Substitutions in a nanobody against a Rhodococcus GAF domain-containing protein

Target, a GAF domain-containing protein from Rhodococcus: MPDSVPGHAGEMTHGEDPAHRNDDPALMLLGRTRALCEGCLDTVGVDGSAVAVFAGDTTRDLVYATDSTAESIDELQFTLGEGPCLAAYRSHRPELHADMADPAESARWPAFAPELVALGVRGIYAFPLGLWNGGRVGVLELYSDKPRTLDGAQYRAAEDCAAMLGPTVLEELDPTRYPSVWTDPALFPHGNVHVAAGMMAGQLRISPADAISRLRAMAFAEERRITALAEDIIAARVTFPPEEPRGERG

Starting nanobody, numbered sequentially along its chain: QVQLQESGGGLVQAGGSLRLSCAASGSISIILVMGWYRQAPGKQRELVAHSTWGGNTKYADSVKGRFTISRDNAKNTVYLQMNSLKPEDTAVYYCNAFVLNEFIFRGEYWGQGTQVTVSS

In silico complex, binder last:
């Protein structure tokens, strides 16, 4: 929670679950995307899922996660700047890892894999969300709390879910139909990180990609969540004077 | 960042036609919505038409049947074909876009506007 929200949207929902947390309009936002993401659990046979949307290689946000573990997996990859989600997006090919505790499967992500296993997650599977014109939208990320190889039917079910999710999420991000989607900070938890990166880029006169990389390095070195560091930057509790060695002279 | 470049405005006689275009450039991943608003002197800016990435369109009642919006996603460009123009269509026409971009994720952008004047 966070809570207030709605005229704002909270993450955790509550409430009158029956399904609820706050209200019908919040349930209507991204409703088909959420339903597809939840339906993937049953049709694929995994323990949780999440959908992230990318705008280029460095800018992404979580759209929906079925549970707090799925949300933590996304946050961890975002904070560290490594993991199967980015890899699947960049390659346009699934990343399938039956057991991230196995060194042979985890060697590509030496910071991410130990943290993932500490969350109680063993299998992780990332499927790119494509569009029929070849465009990129994001990634469907699935996890299992036990070592698990997806068989052919499970693999096809995940591909089918990813294929339906791409167009669906874009339709539901349409601000002319769903204005709250565009303005609701709870739907896009990394929005402040992108604002902070832009402020850093301006203050240091570096590219936004370089700013994001530096912000991740700072968050990692300080053992902080990148979202908390972003809030400090936005509030001017942290600033970046132009005397940095990397200035425009490079 | 993202820039919207408009073209095609001008002076035309009532009953005539104009075609506006707006090209978006810069750090663009996906343009979710592109469209046109207009503002006549002394009036509030109003939606004329918009088109979503998926091809859905919407028109103001005052232009239905006369104006057609189309969109070329490969060129990040939106067009407004304006037929059967009336003096009431005289306004500055602004391009508008909602964009997923590499810097701030969700951005709304406006062009500088192009004047359309319909003489009787």

All structures and outcomes below were computed rather than measured, and real binding may differ.

Trial 1 made N56S in the binder's CDR2. Taken alone, the variant was predicted to bind about as tightly as the starting design, which remained the incumbent. Neither asparagine nor the shorter serine made lasting contact with the target, so there was apparently little to gain or lose.

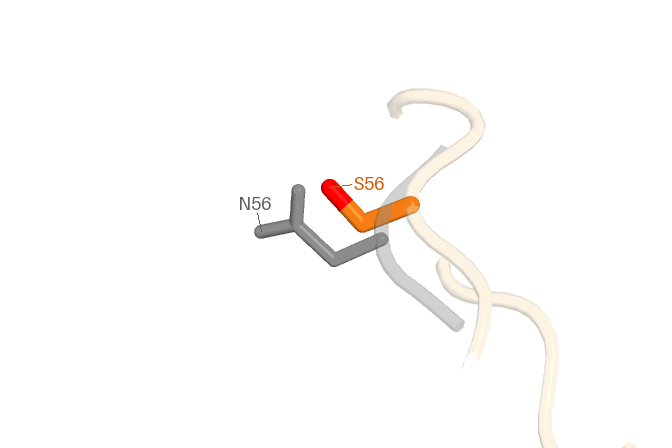
N56S, with no target residue near enough to draw; close-ups show the old side chain in gray, the new one in orange and target residues in blue. Only one of the repeated predictions is pictured each time, with dashes for its possible hydrogen bonds; some don't hold up in repeat predictions, and the text doesn't count them.

Trial 2 made F98L in CDR3. On this prediction, it would make binding much weaker, and it was dropped. The phenylalanine had rested against target P175 and W182, whereas the leucine variant could not be placed reliably on the target. Leucine is also hydrophobic, but it is shorter and branched, and may have been unable to span those two rings.

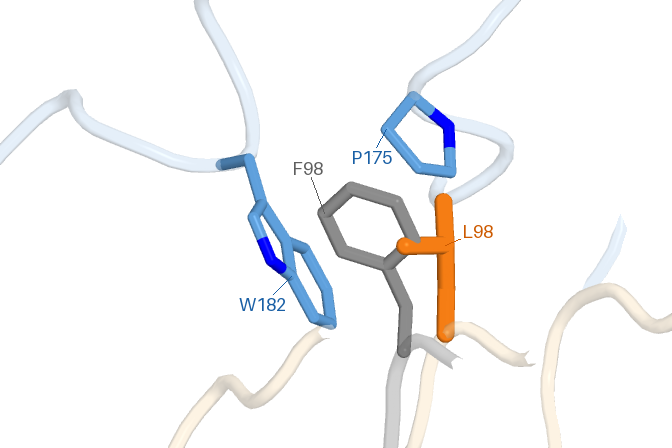
F98L with target P175 and W182.

Trial 3 made L32I in CDR1. Given this substitution, the binder was expected to bind better, and the variant became the incumbent. Leucine had touched target L173, P175 and W182; isoleucine kept W182 and traded the others for D174. The two side chains are the same size but branch at different points, which suggests a matter of shape, although the contacts alone did not explain the gain.

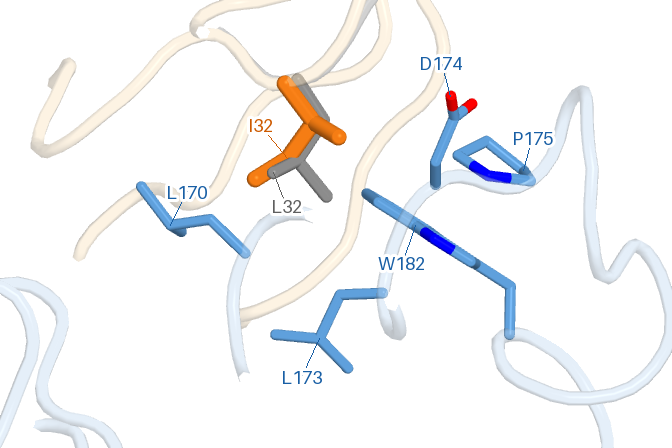
L32I with target L170, L173, D174, P175 and W182.

Trial 4 combined W53F in CDR2 with F98K in CDR3. The prediction was a worse binder, and neither was kept. At binder position 53, the smaller ring still met target L131 and L170 but no longer reached N133. The lysine maintained contact with target P175 and W182, presumably through its long carbon chain, while bringing a charge to a largely nonpolar spot. Binder H50 gained a hydrogen bond to target T176. Either substitution could have caused the loss.

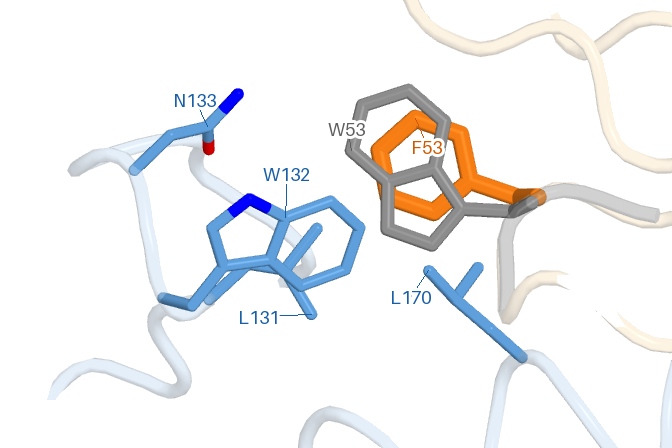
W53F with target L131, W132, N133 and L170.

Trial 5 tried F98L again, now on the incumbent carrying I32. After it, the binder showed a large loss in predicted affinity and was set aside. As before, replacing the ring that lay against target P175 and W182 with leucine left no trustworthy pose. Binder I32, which also touched target W182, did not compensate.

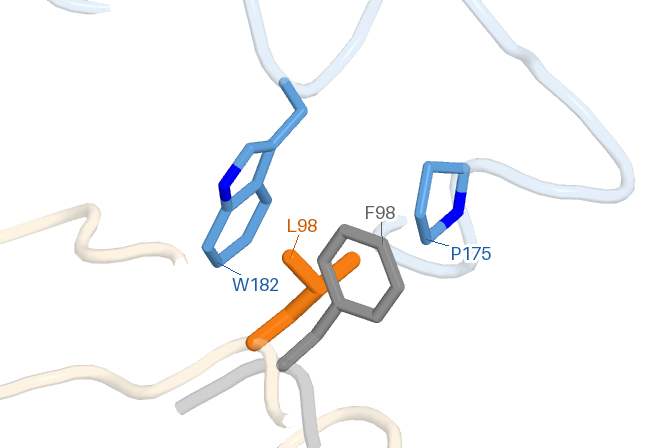
F98L in the I32 background, with target P175 and W182.

Trial 6 paired W53Y and G54Q in CDR2. The computed affinity came out ahead of the incumbent's, and both were carried forward. Tyrosine preserved the tryptophan's contacts with target L131, N133 and L170 and added a hydrogen bond to N133, the residue that phenylalanine had failed to reach. Where glycine had made no stable contact, glutamine lay against target L170 and hydrogen-bonded to the backbone of P167. Both side chains offer a nonpolar body with a polar tip, which plausibly suited this mixed surface, but their contributions were not separated.

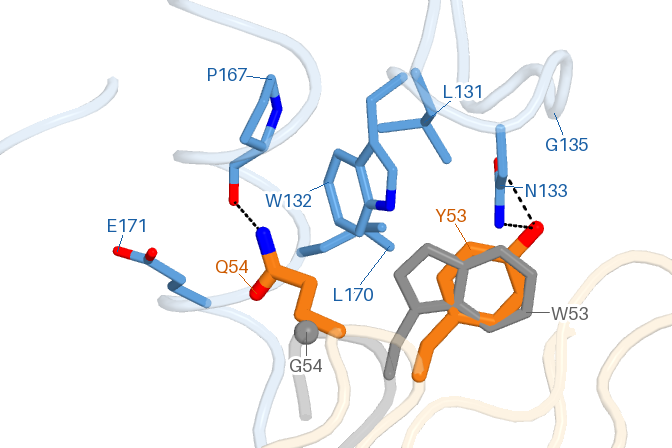
W53Y and G54Q with target L131, W132, N133, P167 and L170.

Trial 7 combined I30A in CDR1 with T52I in CDR2. Taken together, they were predicted to leave the binder far weaker than the incumbent, and both were discarded. Binder I30 had leaned on target V137, and binder T52 had only grazed target D174; the variant had no dependable pose. Alanine may have given up useful hydrophobic contact, or isoleucine may have sat poorly beside an acidic side chain.

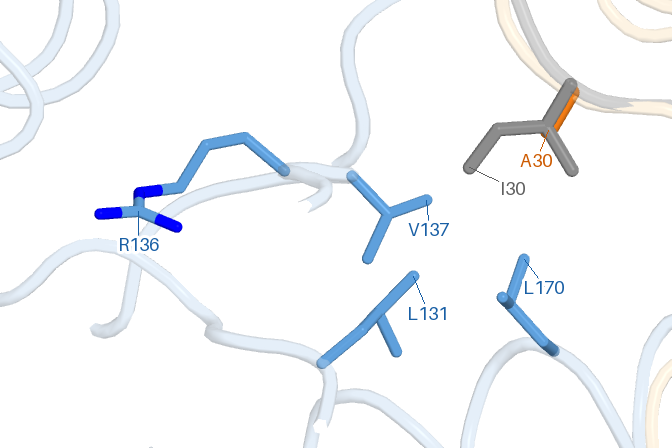
I30A with target L131, R136, V137 and L170.

Trial 8 made F98Y in CDR3. On this prediction, binding would be little different, so the incumbent stood. Tyrosine lay against target P175 and W182 just as phenylalanine had. Keeping the ring apparently preserved the fit, and the added hydroxyl was tolerated without evident benefit.

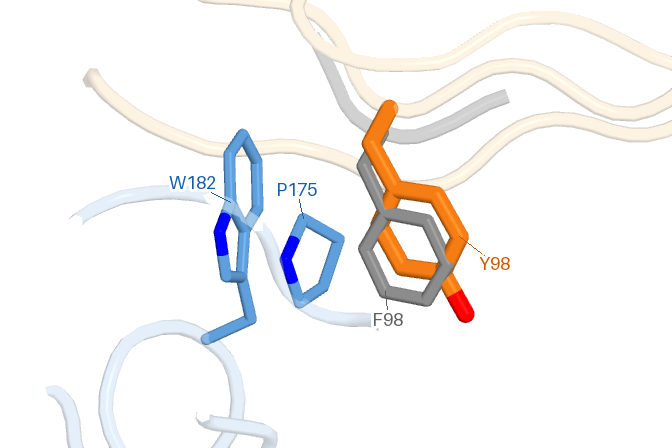
F98Y with target P175 and W182.

Trial 9 brought together N56S in CDR2 with F98Y and I104T in CDR3. With these, the binder was expected to bind better, and all three entered the incumbent. Binder S56 remained clear of the target, while Y98 added target T176 to its contacts with P175 and W182. At binder position 104, isoleucine had brushed target T59 and H194, and threonine brushed only H194. Binder R106 lost a hydrogen bond to the backbone of target V181.

N56S and F98Y had each been neutral alone, so the gain may have come from a smaller, more polar residue at the fringe of the interface, or from the combination. I104T was never tested by itself.

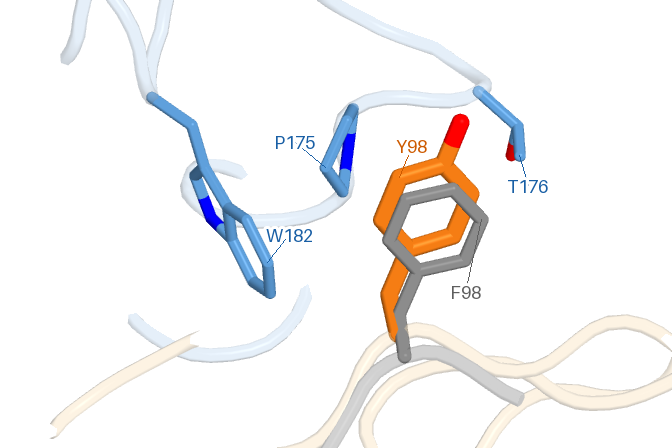
F98Y with target P175, T176 and W182.

Trial 10 paired T52N in CDR2 with V99A in CDR3. The prediction was essentially no change in binding, and neither was adopted. Old and new residues alike made only glancing contact, binder position 52 with target D174 and position 99 with target W182. Binder I30 picked up target L170, to no apparent advantage. Both substituted positions seemed peripheral enough to accept modest changes.

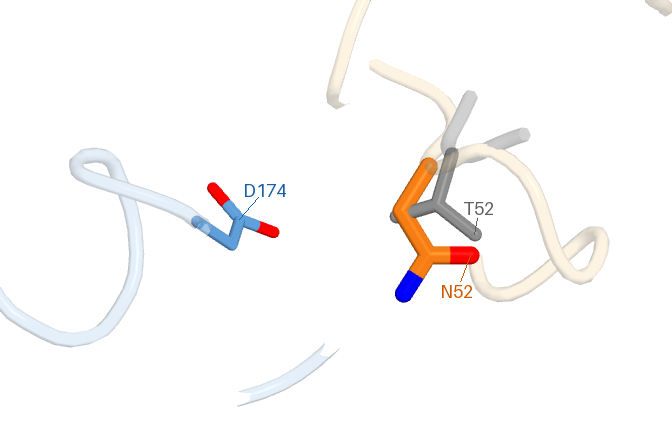
T52N with target D174.

Trial 11 combined H50S in CDR2 with V99Y and E102A in CDR3. After these, the binder showed a loss in modelled affinity, and the incumbent was retained. Serine replaced the histidine's packing against target T176 with a hydrogen bond, and the tyrosine, despite its size, only skimmed target W182. Binder A102 kept a backbone hydrogen bond to target T59 but lost the one to the backbone of target A55.

Elsewhere, binder T52 settled against target D174, and binder S56 and K58 formed hydrogen bonds to target E171 and the T176 backbone, respectively. Binder I32 lost target D174, and binder Y98 lost target T176. The new polar contacts apparently did not repay these losses, though no single substitution could be blamed.

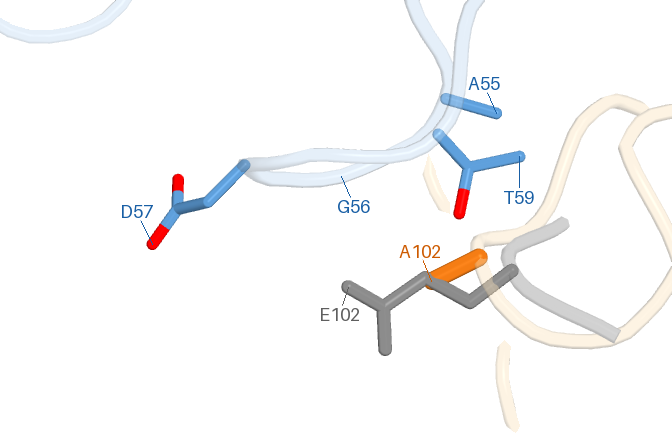
E102A with target A55, G56, D57 and T59.

Trial 12 paired I32Y in CDR1 with G107W in CDR3. The predicted affinity came out far behind the incumbent's, and both were rejected. Binder I32 had fitted against target L173, D174 and W182, and binder G107 had lain just within reach of that same tryptophan. No convincing pose emerged for the variant. Two large rings may have overcrowded the space around target W182, although either might have been enough.

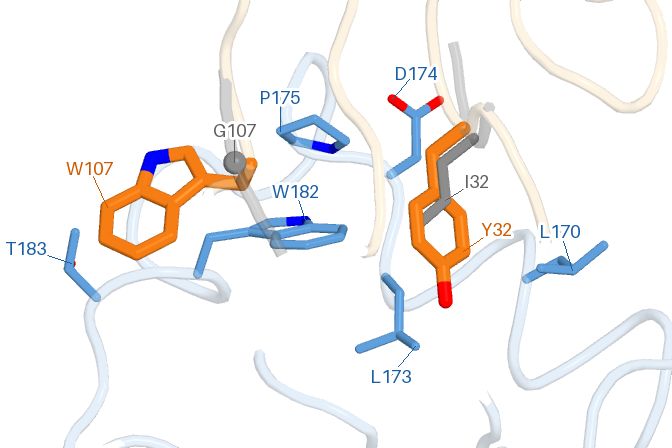
I32Y and G107W with target L173, D174, P175 and W182.

Trial 13 made T52N by itself. Taken alone, it was predicted to bind about as tightly as the incumbent and was not kept. This time the asparagine hydrogen-bonded to target D174, which threonine had only grazed. Binder I30 gained target L170 and binder V33 gained target P175, but binder Y98 lost target T176, and the hydrogen bond from binder R106 moved from the backbone of target W182 to that of V181. These exchanges may have cancelled out.

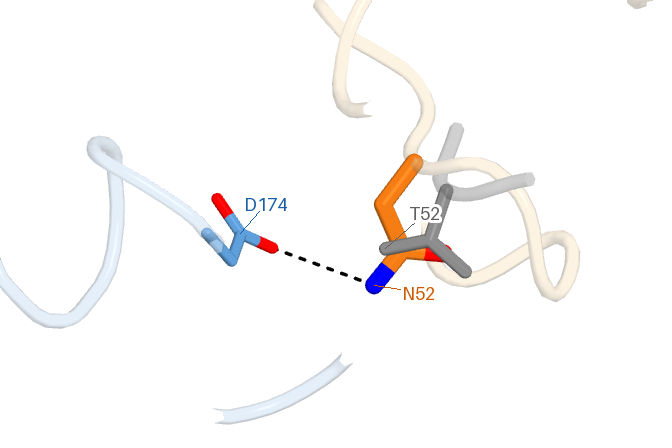
T52N alone, with target D174.

Trial 14 made R106Y in CDR3. On this prediction, binding would be far weaker, so the arginine stayed. It had lain against target W182 and F188 while hydrogen-bonding to the W182 backbone, and without it the binder could not be positioned with confidence. Arginine's flexible chain and flat, charged tip can both pack against aromatic rings and donate hydrogen bonds, a dual role that a rigid tyrosine probably could not fill.

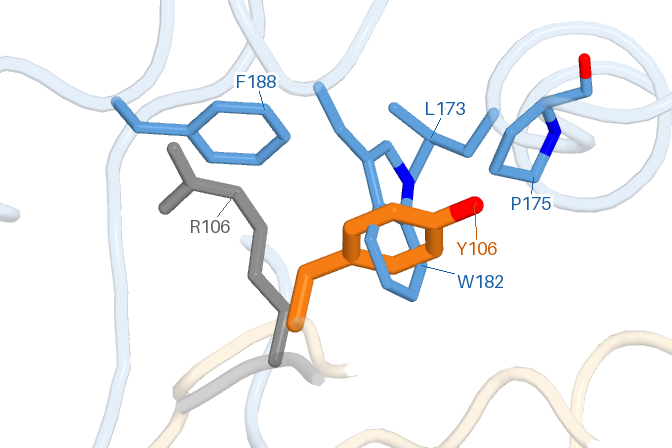
R106Y, laid onto the earlier design's pose, with target L173, P175, W182 and F188.

Trial 15 made F105L in CDR3. Given leucine, the binder was expected to bind much as before, and the incumbent kept its phenylalanine. That ring had covered target V53, A55, T59, R60 and D61 on the strands, along with F188 and H194. Leucine let go of V53, A55 and H194 but held the rest, so a medium-sized hydrophobic side chain seemed sufficient.

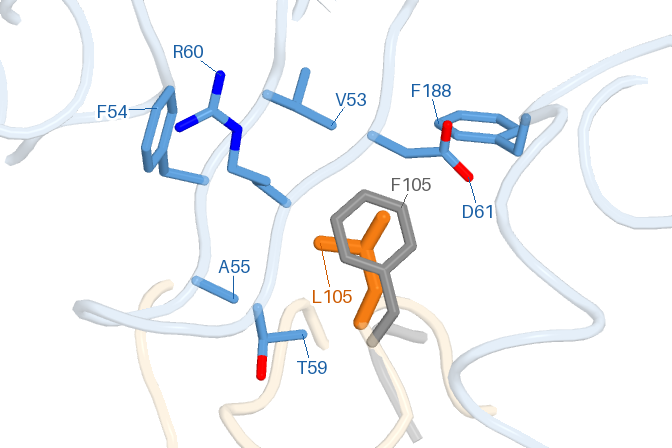
F105L with target V53, A55, T59, R60, D61 and F188.

Trial 16 made G107L in CDR3. The prediction was a much worse binder, and it was not carried forward. Like glycine, leucine only grazed target W182. Binder R106 gained a hydrogen bond to the backbone of target V181, while binder E102 lost its backbone pairing with target A55. These small shifts hardly explained so large a loss. Since the variant containing G107W had also fared badly, CDR3 may depend on glycine's small size or backbone freedom here.

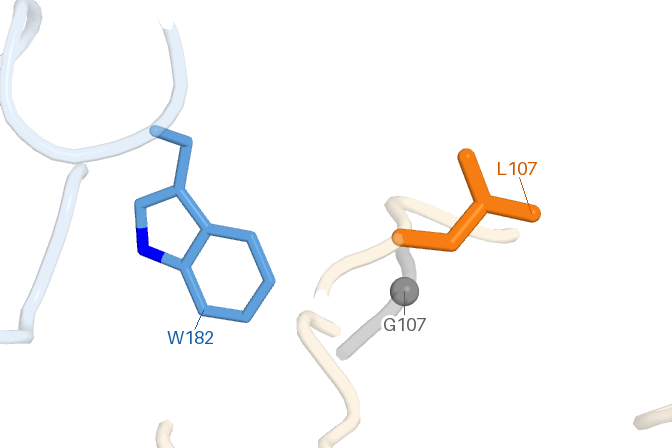
G107L with target W182.

The best design overall came from trial 9 and carried L32I, W53Y, G54Q, N56S, F98Y and I104T. It was predicted to bind far better than the starting nanobody, with moderate confidence in the modelled interface.

Final sequence: QVQLQESGGGLVQAGGSLRLSCAASGSISIIIVMGWYRQAPGKQRELVAHSTYQGSTKYADSVKGRFTISRDNAKNTVYLQMNSLKPEDTAVYYCNAYVLNEFTFRGEYWGQGTQVTVSS

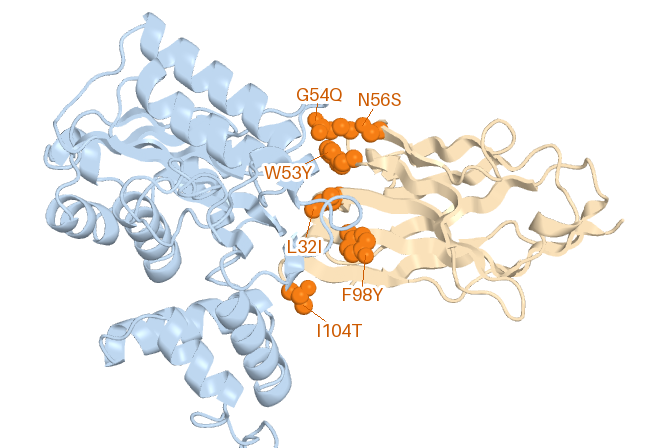
The final complex, with the target in pale blue, the binder in pale orange and side chains that differ from the start as orange spheres.

The predictions favored a close fit around target W182 and the D174 to T176 loop. On the binder, that meant isoleucine over leucine at 32, phenylalanine or tyrosine at 98, arginine at 106 and glycine at 107. Near target L131, N133, P167 and L170, they favored binder Y53 with Q54, although the hydrogen bonds first seen for that pair did not persist in the final model. Along the target's strands, binder 105 could be phenylalanine or leucine, and the backbone of binder E102 bonded to target A55 and T59. Binder I30 and H50, against target V137 and T176, seemed worth keeping, as did the smaller, polar T104, though each was changed only alongside other positions.

The predictions disfavored leucine at binder 98, tyrosine at 106 and bulk at 107, and, less certainly, lysine at 98 and a large ring at 32. Modest changes at binder 52, 56 and 99 mattered little, and an added hydrogen bond was not in itself a sign of better predicted binding.